Researcher: Which surface does this 93-residue minibinder cover on its target, a eukaryotic Par3/HAL N-terminal domain-containing protein?

Target: MKINVHLKEKTFSVSCGSGEQRVIWLAHVALARYDNNFGLELGVPKGLKTDDGEALDPEGIIHEVLEDGQHVWVVLKGFEVNPIKVSNN

Starting binder: SGGLEPLSEAEKKELERIVQHIAQRIKSIYPDAEIEAEIDKYGNAVISVKSKEKLDLEFYLQTLKKNFERVELIYENGGRTVRIKIRKKPKSQ

Predicted complex (target, then binder):
């Protein structure tokens, strides 16, 4: 199945197979494709919404809550300030 | 020599910033995942993700290959652990 993911001015057709991924996974695919820099300037997504403005559960399973060819819109959250543990060698 | 040079402090900070963003985005997809990263002085980084559920991070592969060298995604533990290996590209290449 394919989902049409809107991120700012761009729309991406995202193939998700049988749709076993979480809904928020779609936003991250769009961010990775947004530009040659992983969409780093856009920060972390909050979630996705439908065309009528209904917020989707980010942890929902794609095939359970979305239909093939459906359109969704990324909602951006901004940057997180809680760093992940990084070891320098 | 092989052309291998240690990163400058500025290059190391930039790589750490990018690794932090990638790790934070993975945490956004899989909030219960445990994520750690290691960076060496030559610009090799490993992001290790451990989750209770199967991880689907393959969509990063092509984007990472545009920006880094030696990109690998290694899935273990039935897909519940992934190691993401990248290396910062030399500026002169």
């Amino acid at each position: 199945m394919k989902i049409n993911v809107h991120l700012k001015e761009k729309t991406f057709s995202v193939s998700c197979g049988s749709g076993e991924q979480r809904v928020i996974w779609l936003a991250h695919v769009a961010l990775a494709r947004y530009d040659n820099n992983f969409g780093l300037e856009l920060g972390v997504p909050k979630g996705l919404k439908t065309d009528d403005g209904e917020a989707l559960d980010p942890e929902g399973i794609i095939h359970e809550v979305l239909e093939d060819g459906q359109h969704v819109w990324v909602v951006l959250k901004g940057f997180e300030v809680n760093p992940i543990k990084v070891s320098n060698n | 020599s092989g052309g291998l040079e240690p990163l400058s402090e500025a290059e190391k900070k930039e790589l750490e910033r990018i690794v932090q963003h990638i790790a934070q985005r993975i945490k956004s997809i899989y909030p219960d995942a445990e994520i750690e990263a290691e960076i060496d002085k030559y610009g090799n980084a490993v992001i290790s993700v451990k989750s209770k559920e199967k991880l689907d991070l393959e969509f990063y592969l092509q984007t990472l290959k545009k920006n880094f060298e030696r990109v690998e995604l290694i899935y273990e533990n039935g897909g519940r652990t992934v190691r993401i290996k990248i290396r910062k590209k030399p500026k002169s290449q």

Modeller: Two binder helices cover a target helix bearing Trp25, His28 and Ala32, plus the loop around Phe38. The binder's first helix and strand also meet the target's C-terminal tail. All structures and binding outcomes here are computed, not measured.

Researcher: I need something at least as good as the template, meaning the best design so far. Does F59L clear that bar?

Modeller: No, it is predicted to fall far short. Binder Phe59, in helix 2, rests against target Trp25, His28, Val29 and Ala32. Leucine yields no reliable complex, perhaps because it cannot span that patch.

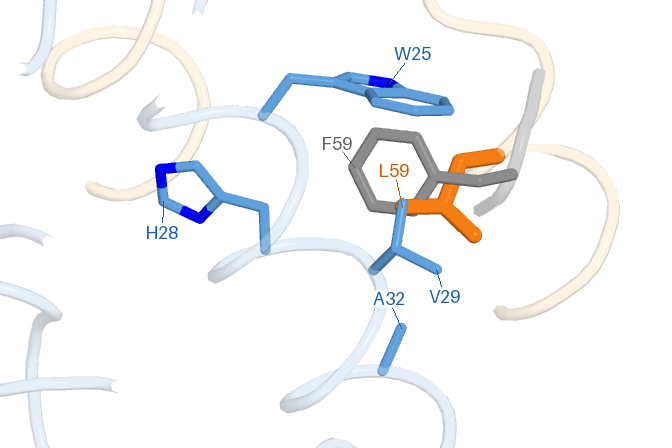
F59L beside target Trp25, His28, Val29 and Ala32, with the old side chain gray, the new orange and target residues blue. Throughout, dashed lines are the polar contacts of just the one model drawn; a bond that most other predictions lack is treated as absent in the text.

Researcher: Is the S28W, N67A variant a poorer binder?

Modeller: Yes, far poorer in the prediction. Binder Ser28 hydrogen-bonds to target His28, while Asn67 bonds to the target's Asn36 backbone and touches its Phe38. The variant has no dependable placement, and either mutation could be responsible.

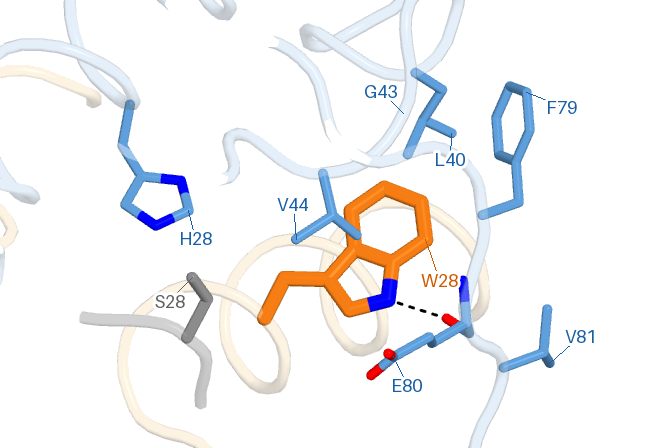
S28W near target His28, Leu40 and Val44.

Researcher: Do A23I and I35Y undermine the template?

Modeller: Yes, predicted binding weakens. Both original residues touch target Ile84. The new isoleucine keeps that contact, but the bulkier tyrosine only grazes it, and binder Ala37 loses a backbone bond to target Lys85.

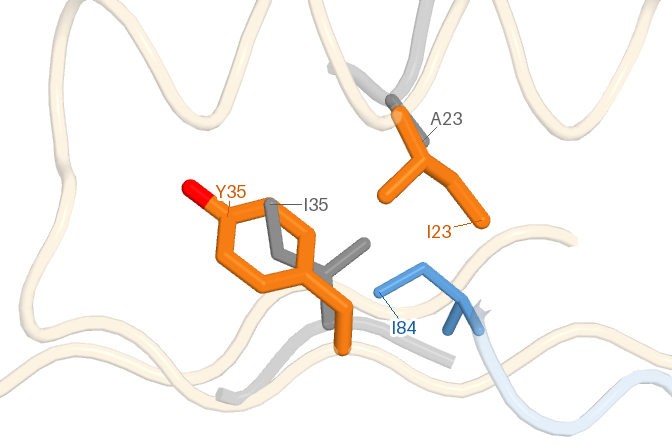
A23I and I35Y around target Ile84.

Researcher: Should the Q20N, Y60F variant bind worse?

Modeller: No, it is expected to bind better, and becomes the template. Binder Asn20 keeps the bond to target Ile84's backbone but sheds glutamine's packing, and Phe60 loses tyrosine's contact with target Ala32. Binder Arg25 trades bonds to target Gly39 and Gly43 for bonds to His28. That shift may help, though neither mutation can be credited alone.

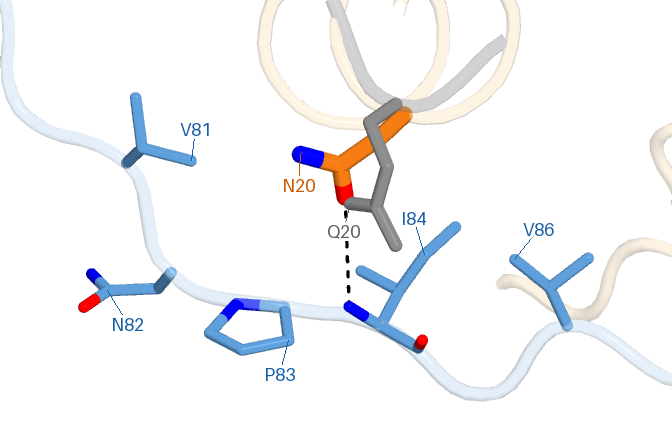
Q20N beside target Pro83, Ile84 and Val86.

Researcher: Does S28A with K66W outperform this template?

Modeller: No, it is predicted to underperform badly. The mutations remove side chains that hydrogen-bond to target His28 and Asn36, respectively, and no convincing complex forms. Either polar contact may matter.

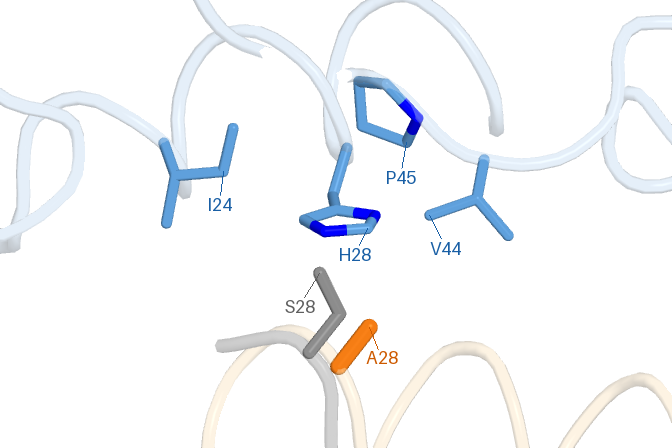
S28A near target Ile24, His28, Val44 and Pro45.

Researcher: After E16N and F59N, does binding go down?

Modeller: Yes, modelled binding drops sharply. Binder position 16 exchanges a bond to target Asn88 for contact with Val86. Small, polar Asn59 reaches only target Trp25, while binder Asp56 and Thr63 also lose contacts, suggesting that the ring supports its neighbours.

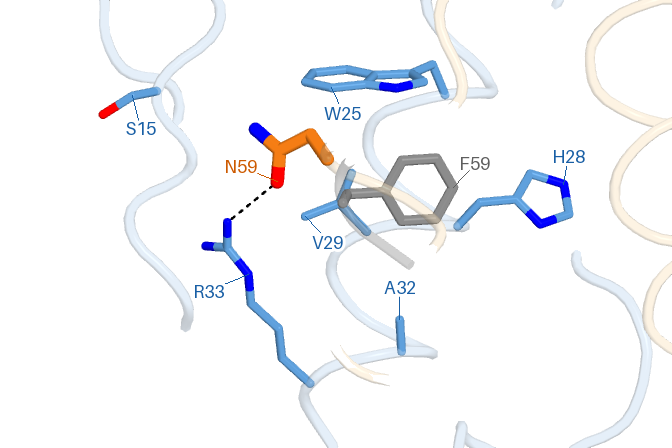
F59N facing target Trp25, His28, Val29 and Ala32.

Researcher: Is A37G at least as good as the template?

Modeller: Yes, it roughly matches it in the prediction, and the template stays. This strand position bonds to target Ser87 through its backbone, which glycine can also do.

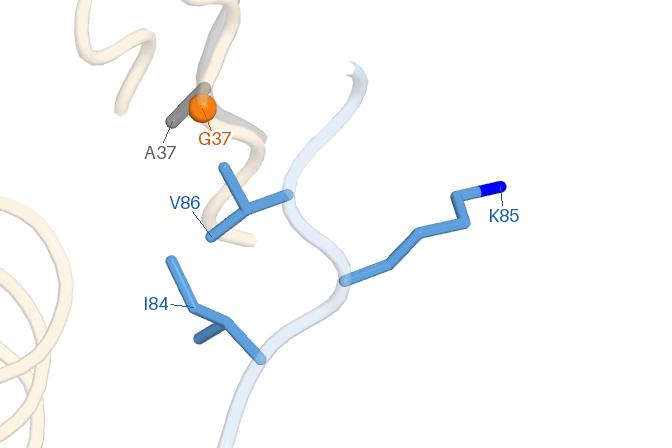
A37G alongside target Ile84, Lys85 and Val86.

Researcher: Does P31Q make a poorer binder?

Modeller: Yes, a much poorer one, as computed. The binder's loop proline only brushes target Arg22 and Glu59. Glutamine gains a bond to Glu59, while binder Asn20 loses its bond to target Ile84. These contacts hardly explain the drop; proline's rigidity may matter.

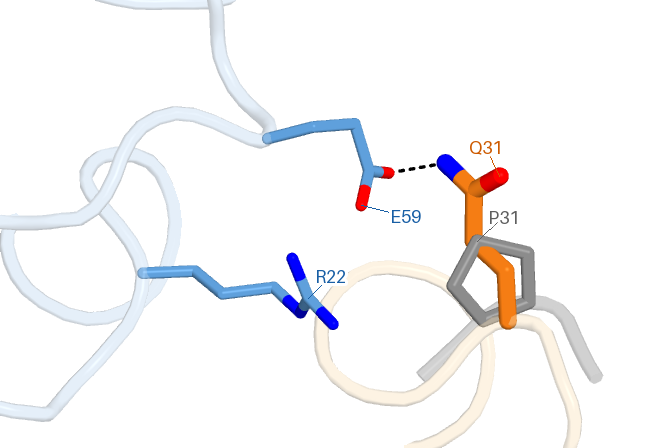
P31Q near target Arg22 and Glu59.

Researcher: Do K12R and R25K undermine what the template does well?

Modeller: Yes, the prediction is worse. Binder Lys25 keeps the bond to target Phe38's backbone but lacks arginine's bonds to target His28, perhaps because one amine bridges fewer partners. Binder Arg12 also retains little contact with target Asn88, so the cause is unclear.

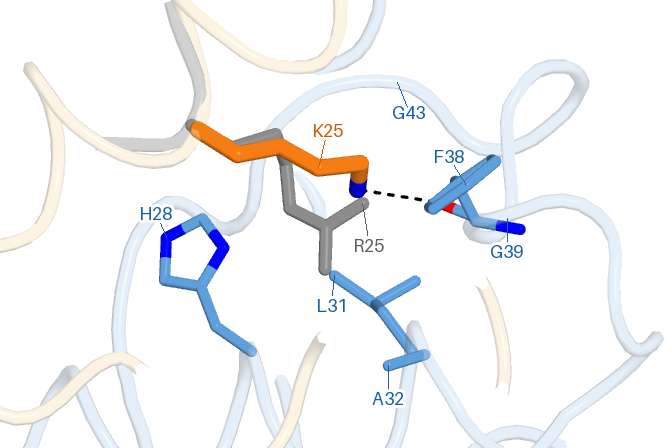
R25K among target His28, Leu31 and Phe38.

Researcher: Should E16D with L64Y bind worse?

Modeller: Yes, it is expected to. The shorter binder Asp16 loses the bond to target Asn88, while Tyr64 meets target Phe38 as leucine does. Lost reach or added bulk could be responsible.

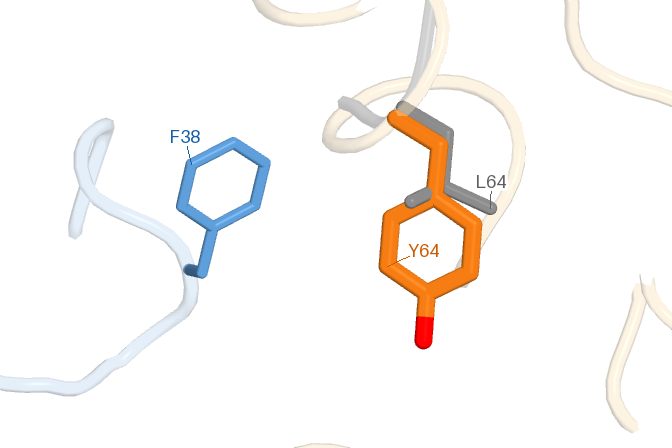
L64Y beside target Phe38.

Researcher: Does the K12H, F59I variant outperform the template?

Modeller: No, it is predicted to trail far behind. Binder His12 adds a bond to target Asn88, but Ile59 touches only target Trp25, losing His28, Val29 and Ala32. Hydrophobicity alone seems insufficient there.

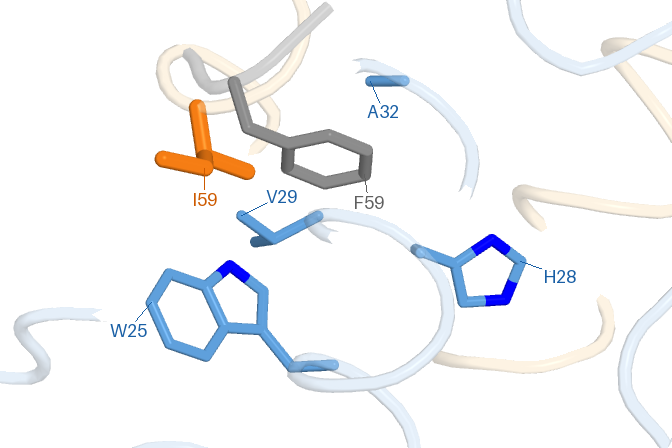
F59I facing target Trp25, His28, Val29 and Ala32.

Researcher: With E16Y, I29H, I39T and L64V, does binding go down?

Modeller: Yes, steeply in the model. In the template, these positions meet target Asn88, Trp25 and His28, Val86, and Phe38, respectively. The variant cannot be placed reliably; making hydrophobic contacts smaller or more polar may contribute.

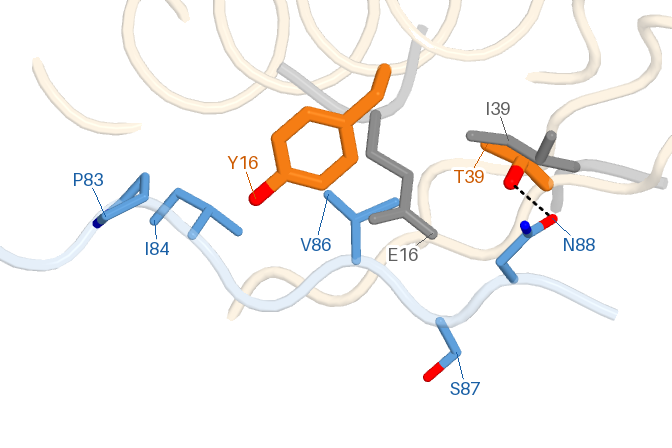
I39T and E16Y near target Val86, Ser87 and Asn88.

Researcher: Does R25Q reach the template's standard?

Modeller: Yes, it is predicted to surpass it by far, and becomes the template. Binder Gln25, in helix 1, still hydrogen-bonds to target His28 and the Phe38 backbone. Binder Arg17 gains contact with target Leu40 and a salt bridge to Glu41, and binder His21 reaches target Gly43. A neutral amide may suit this site better than a longer, charged side chain, letting the helix settle.

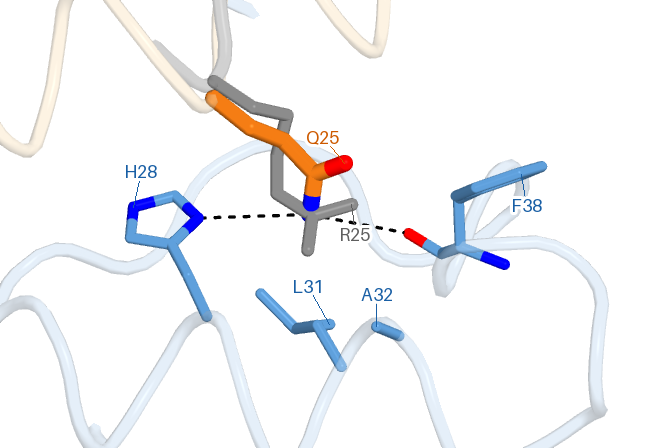
R25Q among target His28, Leu31, Ala32 and Phe38.

Researcher: On this template, is F59L a poorer binder?

Modeller: Yes, again far poorer by prediction. Without the ring against target Trp25, His28, Val29 and Ala32, no trustworthy arrangement emerges, so binder Gln25 apparently cannot compensate.

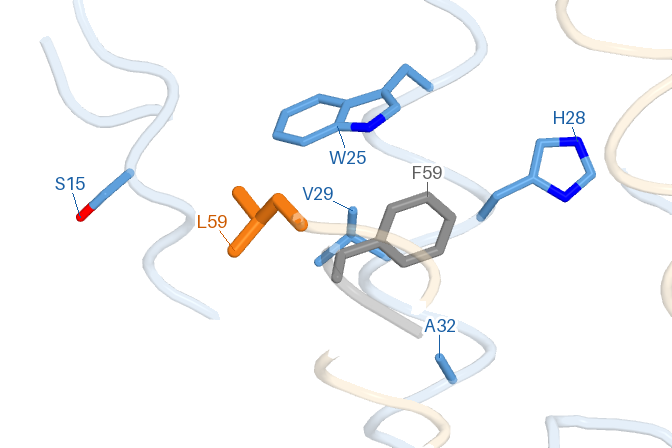
F59L near target Ser15, Trp25, His28, Val29 and Ala32.

Researcher: Do G2P, E38Q, L64M and L73I undermine the template?

Modeller: No, they improve its predicted binding, and all are carried forward. Binder positions 2 and 73 make no lasting target contact, Gln38 loses glutamate's bond to target Asn89, and flexible Met64 keeps leucine's contact with target Phe38. Binder Gln25 gains target Leu31 but loses its Phe38 backbone bond. These contacts do not explain the gain.

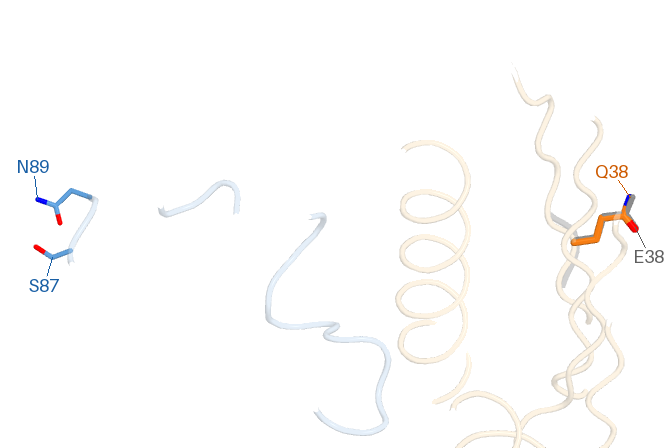
E38Q beside target Ser87 and Asn89.

Researcher: Should the I22T, Q25Y, E53Y, M64S variant bind worse?

Modeller: Yes, far worse binding is expected. Binder Ile22 and Met64, both against target Phe38, become small and polar. Tyrosines replace the amide bonding to target His28 and the acid pairing with target Arg22. With no credible complex, the effects cannot be separated.

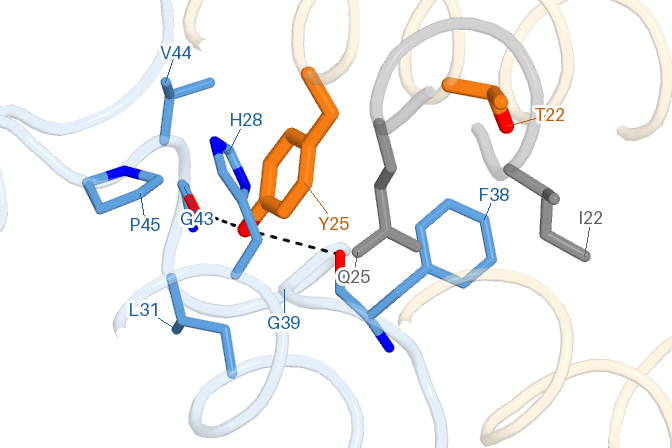
Q25Y and I22T near target His28, Leu31 and Phe38.

Researcher: Does H21F with F59W outperform the template?

Modeller: No, it is computed to do far worse. Binder Phe21 touches more of the target but loses histidine's bond to the target's Phe38 backbone. Binder Trp59 loses target Ala32, and binder Asp56 lets go of target Gln21. Larger rings apparently need not fit better.

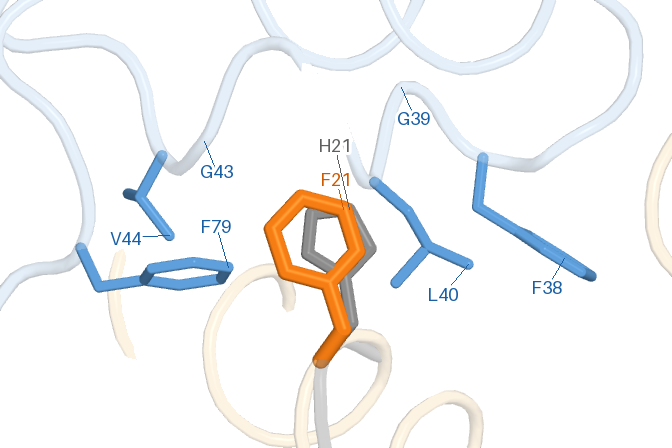
H21F near target Phe38, Leu40 and Gly43, with the old binder laid onto the new pose.

Researcher: After E53R and F59A, does binding go down?

Modeller: Yes, predicted binding falls greatly, with no reliable placement. Binder Arg53 puts a positive charge where glutamate pairs with target Arg22, and Ala59 removes the ring lying on the target helix. Both plausibly hurt.

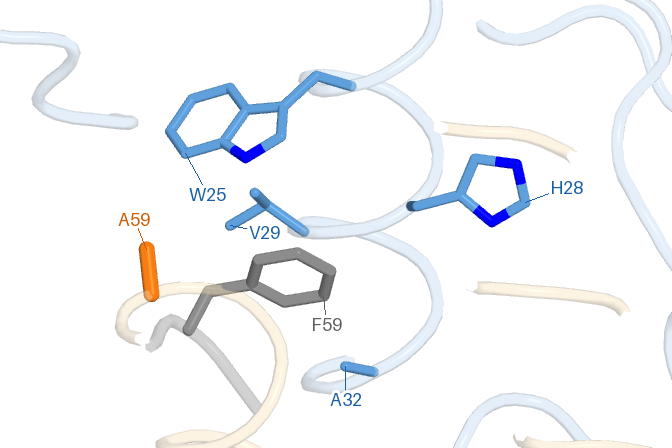
F59A facing target Trp25, His28, Val29 and Ala32, with the variant laid onto the template's pose.

Researcher: Does the Q25S, I29T, T63D, F68V variant at least match the template?

Modeller: No, it is predicted to fall far short, with no convincing complex. Binder Gln25 and Ile29 normally meet target His28, while Thr63 and Phe68 touch target Phe38. Smaller side chains and a charge beside that ring may spoil the fit.

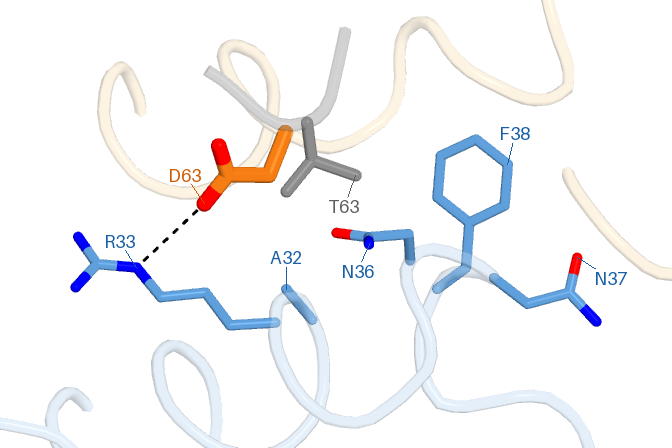
T63D near target Ala32, Asn36 and Phe38.

Researcher: Which design is best overall?

Modeller: The one carrying G2P, Q20N, R25Q, E38Q, Y60F, L64M and L73I. It is predicted to bind far better than the start, with a confidently modelled interface.

Final binder: SPGLEPLSEAEKKELERIVNHIAQQIKSIYPDAEIEAQIDKYGNAVISVKSKEKLDLEFFLQTMKKNFERVEIIYENGGRTVRIKIRKKPKSQ

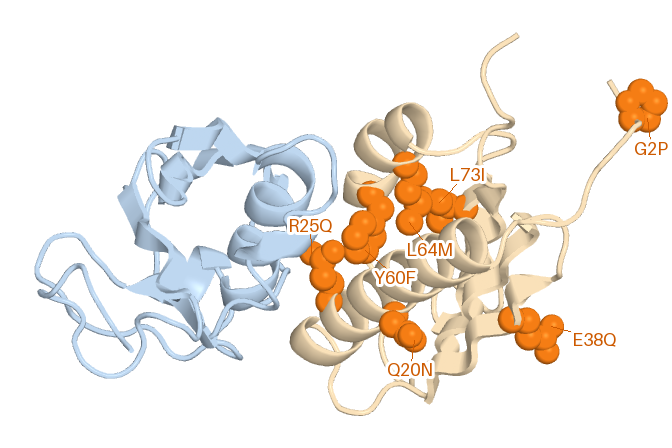
The whole final complex, with the target pale blue, the binder pale orange and side chains that differ from the start as orange spheres.

Researcher: What does this target want from a binder?

Modeller: The predictions favor phenylalanine at binder position 59, with Ile29 nearby, against target Trp25 and His28. They favor a hydrophobic cradle for target Phe38, including binder Ile18, Ile22, Phe60, Met64 and Phe68. Target His28 takes hydrogen bonds from binder Ser28 and neutral Gln25, which is strongly preferred to arginine.

Around these, binder His21, Asp56, Thr63, Lys66 and Asn67 supply hydrogen bonds, while Arg17 and Glu53 pair with target Glu41 and Arg22, though no variant isolates these roles. Contacts with the target's tail are absent from the final interface.

The predictions disfavor replacing binder Phe59, swapping Pro31 for glutamine, and combinations that shrink the hydrophobic cradle or strip the polar contacts around it.